# Side-chain changes in a minibinder for GTP cyclohydrolase 1 feedback regulatory protein

The target is GTP cyclohydrolase 1 feedback regulatory protein from Pancrustacea.

Target sequence: MPYIVVKGNLTPREEGRNHWLVSVSGLKGQDREQLARFNALGQTDNYTVLFPQHPCVILSALEVLGFQVVTSCPGVPEDSDSYVWTLKKELPPPPDDLDDSDSS

Starting binder: SSSSDNAEYERILEASIASLKEYLKQYKRENPDSDDETVRRFIAVIKLAIRELKEQLEEVRSS

Predicted starting complex, target first:
């Protein structure tokens, strides 16, 4: 059951490196390769990719890849500029003998 | 926050825009006869990403 977690800010940061910083954790193989073409910053561990883009852009890309947001919540109250989304890849109703050679 | 961080942020935005424009061209080249809905939607999202970065770049340059 591939769940992914997206963290990002909805209030532009004053400064530092980026107004927007979005992290995507848990993305697998080909989905990760396609999303990384959205100009990943490359500062990831083996599981997390960072992006200098507004969260809505990254979430929109993930929706095209077949993911759907199942939960969204703000971060801790003390840090109101962070939000967390949990997504999963929604599969069409399986016909019982699922062939998972492609991403669907 | 320092002004060197703003200059670095501007450079990151410029590089990101250039990279996405190249990605868009390559993606269209790799999918020249797009009759796949996913391909069309991906092109639209790439264009949206470029537009959002250009708006951020304008804001950084104006401040």
């Amino acid at each position: 059951m591939p769940y992914i977690v997206v963290k990002g800010n909805l209030t532009p940061r004053e400064e530092g490196r980026n107004h927007w910083l979005v992290s995507v954790s848990g993305l697998k193989g080909q989905d990760r390769e396609q999303l990384a073409r959205f100009n990943a910053l490359g500062q990831t561990d083996n599981y997390t990719v960072l992006f200098p883009q507004h969260p809505c852009v990254i979430l929109s890309a993930l929706e095209v890849l077949g993911f759907q947001v199942v939960t969204s919540c703000p971060g801790v109250p003390e840090d109101s500029d962070s939000y967390v989304w949990t997504l999963k890849k929604e599969l069409p109703p399986p016909p019982d003998d699922l062939d998972d050679s492609d991403s669907s | 926050s320092s002004s060197s961080d703003n200059a670095e942020y501007e450079r990151i935005l410029e590089a990101s825009i250039a990279s996405l424009k190249e990605y868009l061209k390559q993606y269209k080249r790799e999918n020249p006869d797009s009759d796949d809905e996913t391909v069309r939607r991906f092109i639209a999202v790439i264009k949206l990403a470029i537009r959002e970065l250009k708006e951020q770049l304008e804001e950084v340059r104006s401040s």

Every structure and outcome here is a computational prediction, and none comes from an assay.

## Mutant 1

The binder takes glutamate in place of Tyr9 and methionine in place of Phe42. Tyr9 lies against target Arg17, Asn18 and His19, hydrogen-bonding to the His19 backbone; Phe42 touches target Gln34, Phe38, Val64 and Leu65.

In a word, the prediction is better, and by a wide margin, so this becomes the parent for further changes. Glu9 only grazes Arg17, while Met42 keeps the three hydrophobic partners. Flexible methionine may fit that patch more comfortably than a rigid ring, though either change could be responsible.

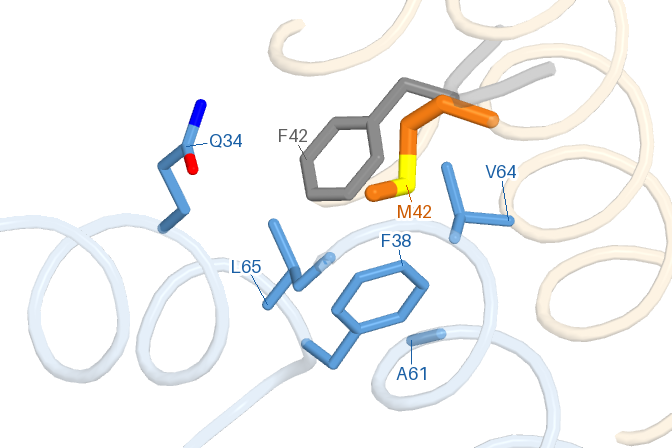
Methionine in place of Phe42 near target Phe38, Val64 and Leu65, with the old side chain gray, the new orange and target residues blue. In every panel, a dashed line is a polar contact in that particular model; the text counts only contacts that most of the models share.

## Mutant 2

Serine goes in place of Tyr23, which rests on target Arg37 and Phe38, and isoleucine in place of Leu53, which skims target Asn39, Pro52 and Gln53.

The pair goes down as a predicted regression from the parent. Ser23 hydrogen-bonds to the Arg37 backbone, and Ile53 remains peripheral. The new bond may not repay the lost ring packing.

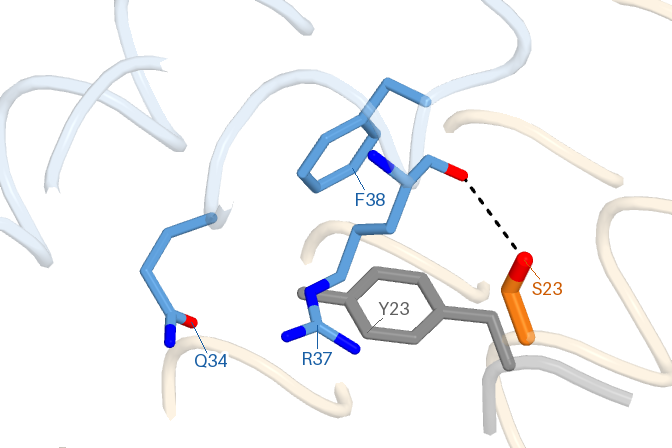
Serine in place of Tyr23, beside target Arg37 and Phe38.

## Mutant 3

This mutant has tyrosine in place of Leu20 and valine in place of Ala49. Both original residues touch target Phe38; Leu20 also meets target Asn39, and Ala49 target Val57.

The model suggests far lower affinity than before. No reliable binding pose emerges, so crowding around Phe38 by two larger side chains is only a plausible guess.

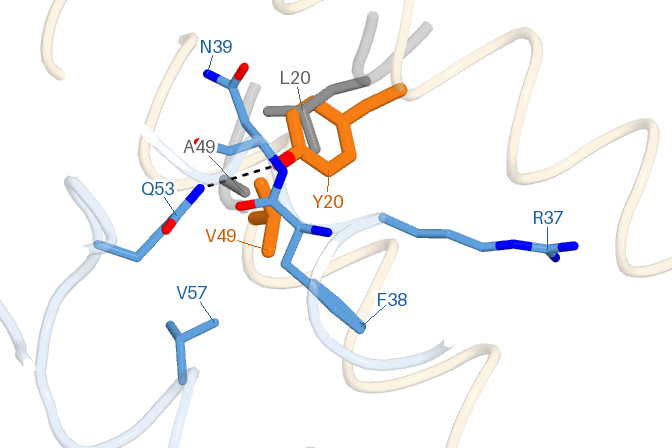
Tyrosine in place of Leu20 and valine in place of Ala49, around target Phe38 and Val57.

## Mutant 4

Next come serine in place of Ala49, which sits against target Phe38 and Val57, and leucine in place of Glu59, which hardly reaches target His19.

In silico, affinity declines sharply. Ser49 hydrogen-bonds to target Gln53 but leaves Val57, and binder Ser16 and Gln26 lose hydrogen bonds. Leu59 stays marginal, so a polar hydroxyl in hydrophobic surroundings is the likelier cause.

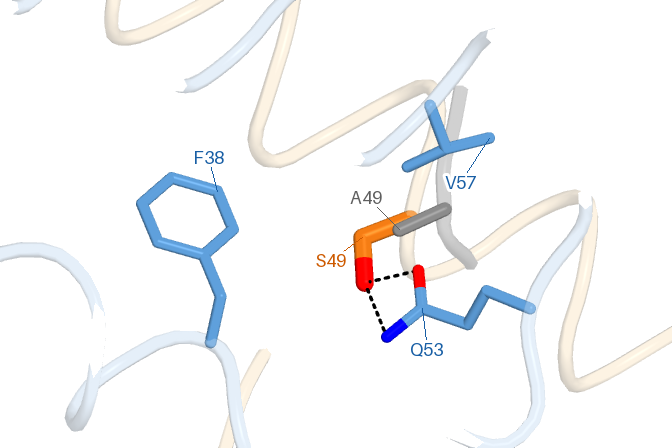
Serine in place of Ala49, with target Phe38, Gln53 and Val57.

## Mutant 5

Isoleucine stands in place of Tyr23, and lysine in place of Gln56. The tyrosine covers target Arg37 and Phe38, while the glutamine touches target His19.

The short verdict on this prediction is much worse. The binder cannot be placed with confidence, leaving no contacts to explain why.

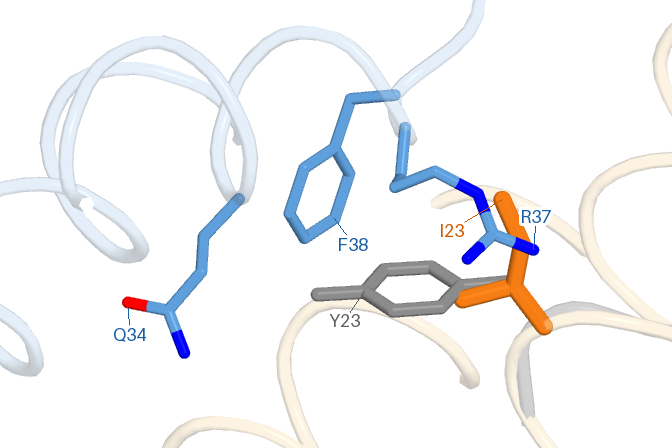
Isoleucine in place of Tyr23, laid onto the parent's pose near target Arg37 and Phe38.

## Mutant 6

The changes are leucine in place of Tyr23, the neighbor of target Arg37 and Phe38, and aspartate in place of Glu59, at the fringe of target His19.

The computed result is a step back from the parent. Leu23 keeps only Arg37, binder Ala49 also loses Phe38, and Asp59 remains peripheral. Thinner coverage of Phe38 may outweigh a new salt bridge from binder Glu30 to Arg37.

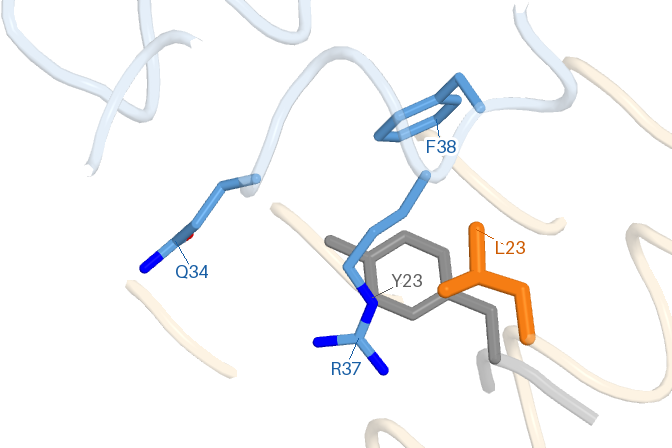
Leucine in place of Tyr23, beside target Arg37 and Phe38.

## Mutant 7

Here valine is in place of Arg41, and phenylalanine in place of Met42. Both parent residues contact target Val64, and Met42 also reaches target Phe38 and Leu65.

The model puts affinity far below the parent's and finds no trustworthy pose. This fits a preference for methionine at binder position 42, but losing arginine's long side chain could matter as much.

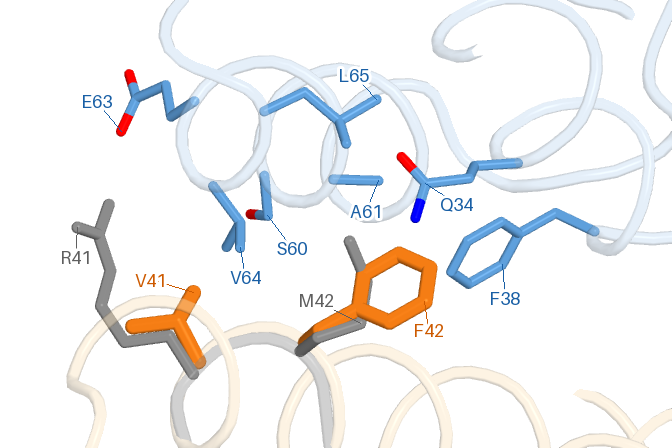
Valine in place of Arg41 and phenylalanine in place of Met42, laid onto the parent's pose near target Phe38, Val64 and Leu65.

## Mutant 8

The binder receives isoleucine in place of Glu52 and asparagine in place of Leu53. Glu52 hydrogen-bonds to target Trp20 and touches target His54; Leu53 scarcely meets the target.

In silico, affinity improves, and this becomes the parent. Ile52 keeps the His54 contact, and Asn53 hydrogen-bonds to target Gln53. Binder Glu9 and Ser16 gain hydrogen bonds, and binder Glu30 bridges to target Arg37. Pairing two amides plausibly helps, although isoleucine may contribute too.

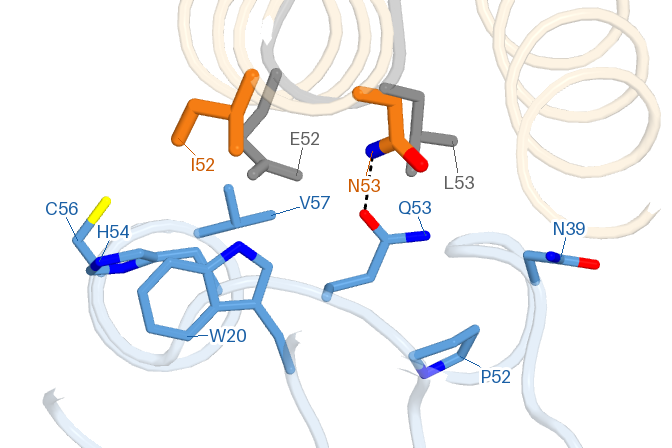
Isoleucine in place of Glu52 and asparagine in place of Leu53, near target Trp20, Gln53 and His54.

## Mutant 9

Alanine goes in place of Asp5, which has no lasting target contact, and arginine in place of Gln56, which touches and hydrogen-bonds to target His19.

Summed up in a word, the prediction is neutral, and the parent stays. Ala5 makes no steady contact. Arg56 preserves the His19 interactions and adds target Trp20, apparently to little net effect.

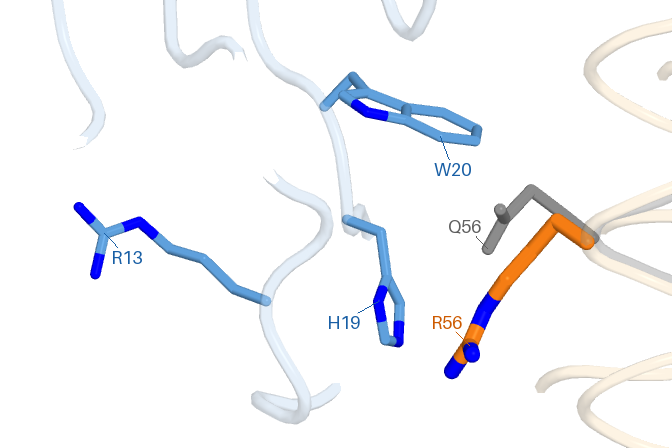
Arginine in place of Gln56, with target His19 and Trp20.

## Mutant 10

This mutant carries asparagine in place of Tyr23 and isoleucine in place of Gln26. Tyr23 leans on target Arg37 and Phe38, and Gln26 hydrogen-bonds to Arg37.

The prediction registers essentially no change, so the parent is kept. Asn23 touches Arg37 and bonds to its backbone, while Ile26 disengages. Binder Tyr27 and Ile46 also settle against Arg37, perhaps helping compensate for the missing ring.

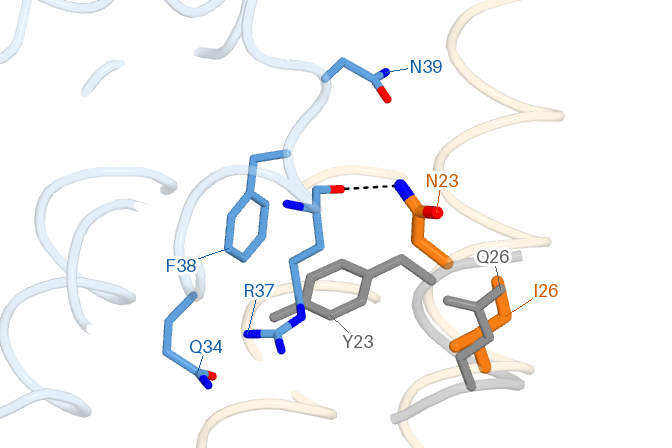
Asparagine in place of Tyr23 and isoleucine in place of Gln26, near target Arg37 and Phe38.

## Mutant 11

Aspartate in place of Glu30 accompanies valine in place of Ala49. Glu30 forms a salt bridge with target Arg37; Ala49 nestles against target Phe38 and Val57.

The model suggests that affinity ends up much lower, with no dependable pose. Valine at binder position 49 is shared with mutant 3, hinting at too little room for branching, though neither mutant isolates it.

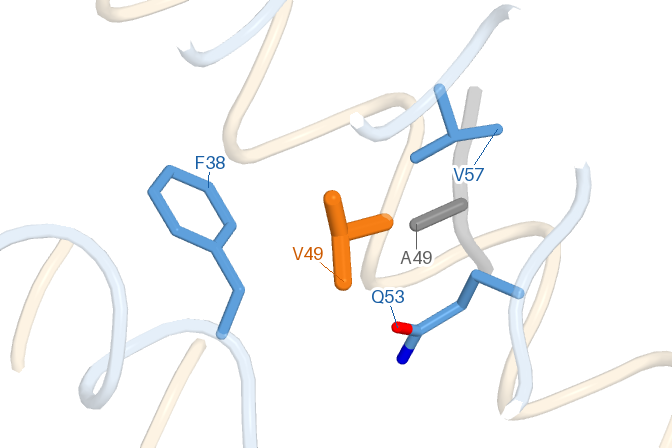
Valine in place of Ala49, beside target Phe38 and Val57.

## Mutant 12

Serine appears in place of Glu9, which hydrogen-bonds to target His19, and glutamine in place of Ala49, which contacts target Phe38 and Val57.

Computed affinity falls steeply relative to the parent. The pose is too uncertain to read contacts from, but a long polar side chain may be hard to accommodate where alanine sat.

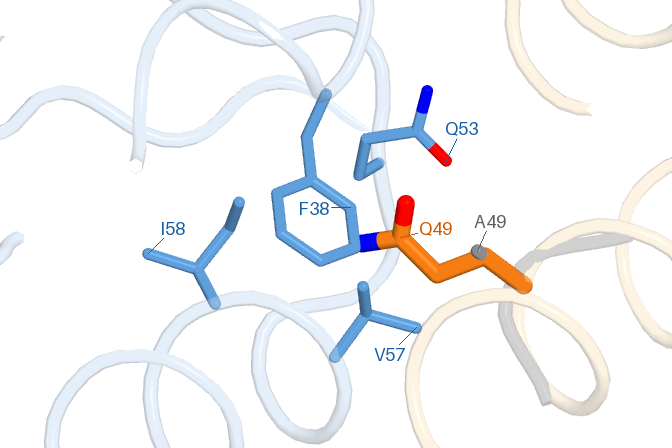
Glutamine in place of Ala49, laid onto the parent's pose near target Phe38 and Val57.

## Mutant 13

Now aspartate is in place of Leu20, and glycine in place of Ala49. Both parent side chains touch target Phe38, and alanine also meets target Val57.

In two words, the prediction is far worse. Asp20 hydrogen-bonds to target Gln53, which loses its bond to binder Asn53, and Gly49 makes only glancing contacts. Stripping nonpolar cover from Phe38 probably costs more than the new bond returns.

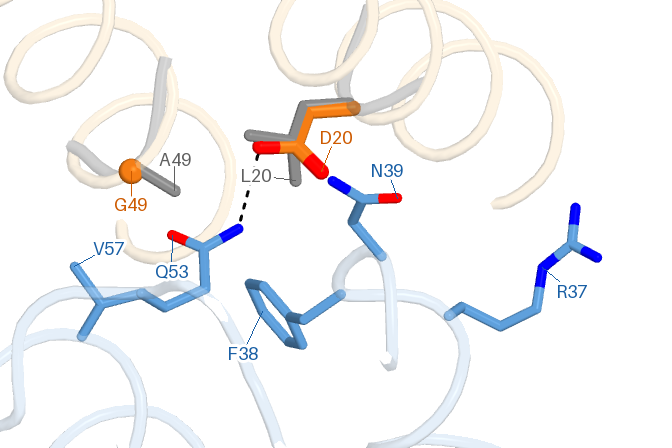
Aspartate in place of Leu20 and glycine in place of Ala49, around target Phe38 and Gln53.

## Mutant 14

The binder takes serine in place of Leu20, which touches target Phe38, and tryptophan in place of Leu48, which touches target Val57.

This counts as a predicted setback from the parent. Trp48 spans target Cys56 and Val57, but Ser20 loses steady contact, and binder Glu8 and Ile12 release target Arg17. Uncovering Phe38 may again be costly, or the bulky indole may shift the binder.

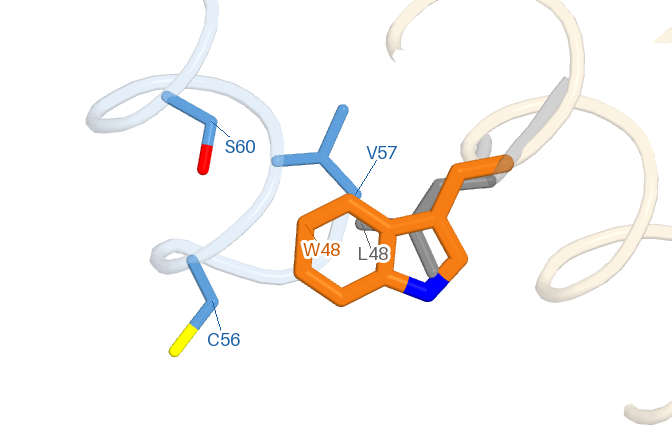
Tryptophan in place of Leu48, with target Cys56, Val57 and Ser60.

## Mutant 15

Arginine goes in place of Glu8, the salt-bridge partner of target Arg17, and methionine in place of Tyr23, which lies on target Arg37 and Phe38.

The model points to lower affinity than before. Met23 retains both partners, but Arg8 brings a positive charge close to Arg17. Repulsion is a reasonable explanation, alongside contacts lost by binder Leu20 and Gln26.

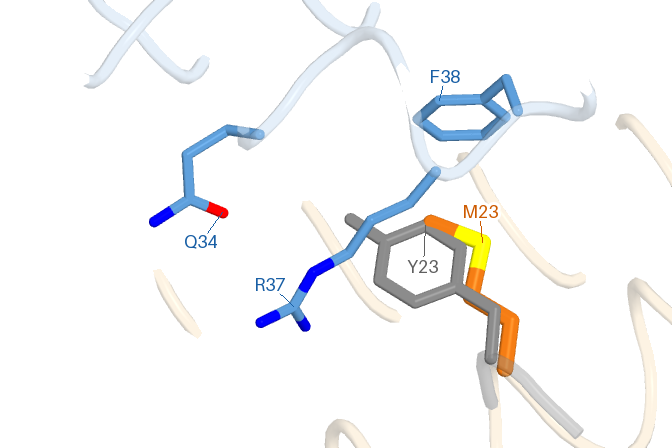
Methionine in place of Tyr23, beside target Arg37 and Phe38.

## Mutant 16

The changes are tyrosine in place of Glu8, which pairs with target Arg17, and glutamine in place of Tyr27, which just brushes target Arg37.

In silico, affinity declines relative to the parent. Tyr8 rests against Arg17, Gln27 has no stable partner, and binder Gln56 loses its hydrogen bond to target His19. Ring packing may be a poor substitute for charge pairing here.

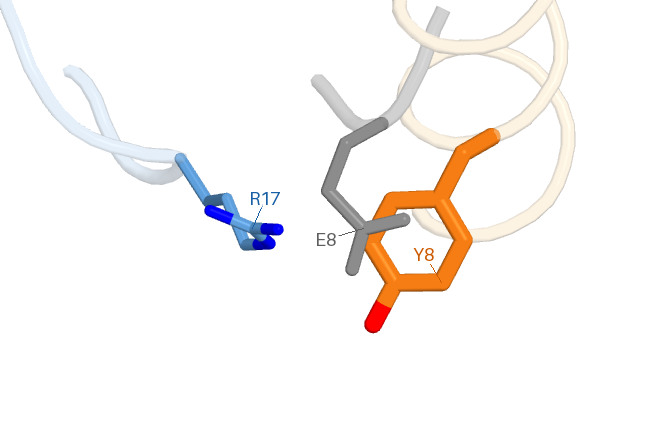
Tyrosine in place of Glu8, next to target Arg17.

## Mutant 17

This mutant has methionine in place of Leu48, which contacts target Val57, and arginine in place of Gln56, which touches and hydrogen-bonds to target His19.

My one-word summary of the prediction is better, and both changes carry forward. Met48 reaches target Cys56 as well as Val57. Arg56 lies against target Pro12 and Trp20, and binder Ile52 joins it on Trp20, although binder Glu8 loses its salt bridge. Because mutant 9 also had Arg56 and was neutral, methionine's reach, alone or together with arginine, may explain the gain.

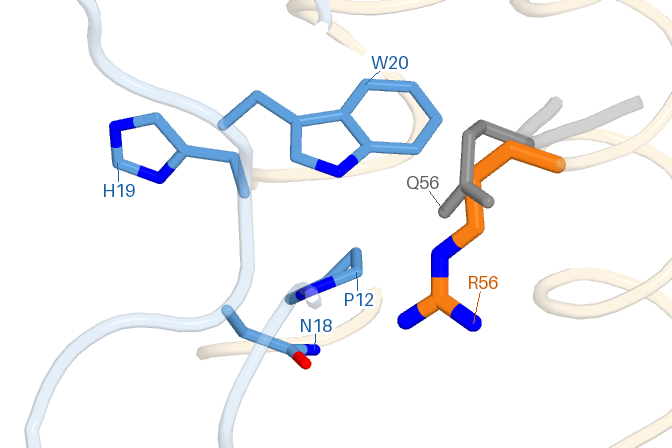
Arginine in place of Gln56, with target Pro12, His19 and Trp20.

## Mutant 18

Aspartate stands in place of Asn6, which grazes target Asn18, and glutamate in place of Gln26, which hydrogen-bonds to target Arg37.

The pair goes down as no predicted change, and the parent stays. Binder Asp6 and Glu9 form salt bridges with target Arg13, and Glu26 with Arg37. Such pairs may only just repay the cost of shedding water.

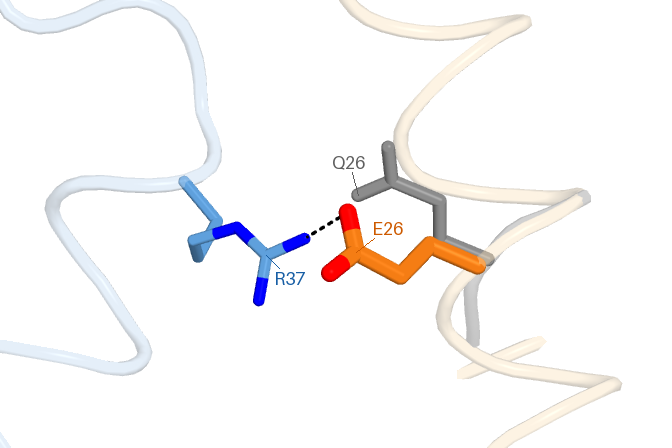
Glutamate in place of Gln26, next to target Arg37.

## Mutant 19

Alanine in place of Asp5 comes with glutamine in place of Asn31. Asp5 touches target Asn18, while Asn31, in a binder loop, has no steady partner.

The model leaves affinity about where it was, and the parent is kept. Ala5 skims target Arg13 and Asn18, and Gln31 stays unengaged. Either these positions matter little, or new bonds from binder Asn6 and Glu9 to Arg13 compensate.

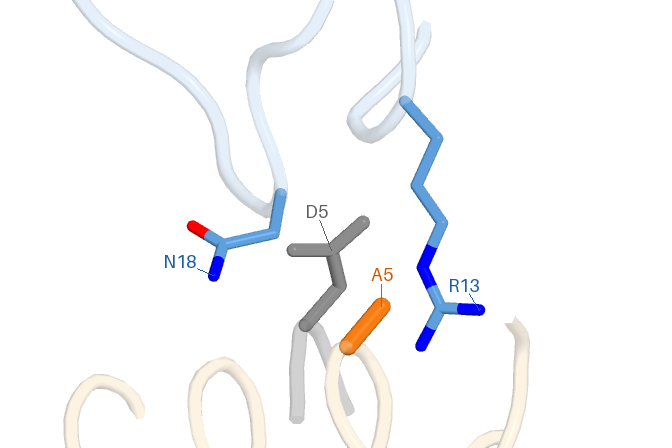
Alanine in place of Asp5, near target Arg13 and Asn18.

## What this target wants

The best design is mutant 17, predicted to bind far better than the start. It carries Glu9, Met42, Met48, Ile52, Asn53 and Arg56.

Final binder: SSSSDNAEEERILEASIASLKEYLKQYKRENPDSDDETVRRMIAVIKMAIRINKERLEEVRSS

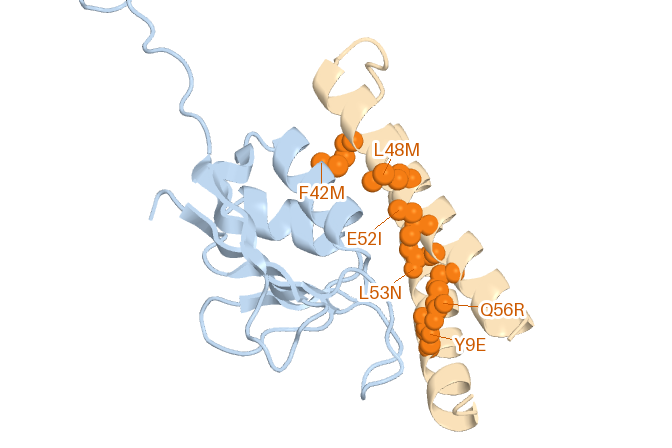
The final complex, with the target pale blue, the binder pale orange and side chains that differ from the start as orange spheres.

Since the changes come in pairs, preferences at single positions are inferences. The predictions favor nonpolar cover for target Phe38, supplied by binder Leu20, Tyr23, Met42, Val45 and Ile46. Flexible methionines suit binder position 42, against target Val64 and Leu65, and position 48, against target Cys56 and Val57. Binder position 49 appears to need alanine: every mutant with something larger, smaller or more polar there fares far worse.

Around this core, the predictions favor binder Ile52 and Arg56 against target Trp20, and hydrogen bonds from binder Ser16 and Asn53 to target Gln53. Binder Gln26 and Glu30 give target Arg37 polar and acidic partners, though extra salt bridges bring no evident gain.

The predictions discourage replacing binder Leu20 with polar or bulky residues, or putting positive charge beside target Arg17. Binder Tyr23 is also best kept, as only asparagine, paired with Ile26, matches it.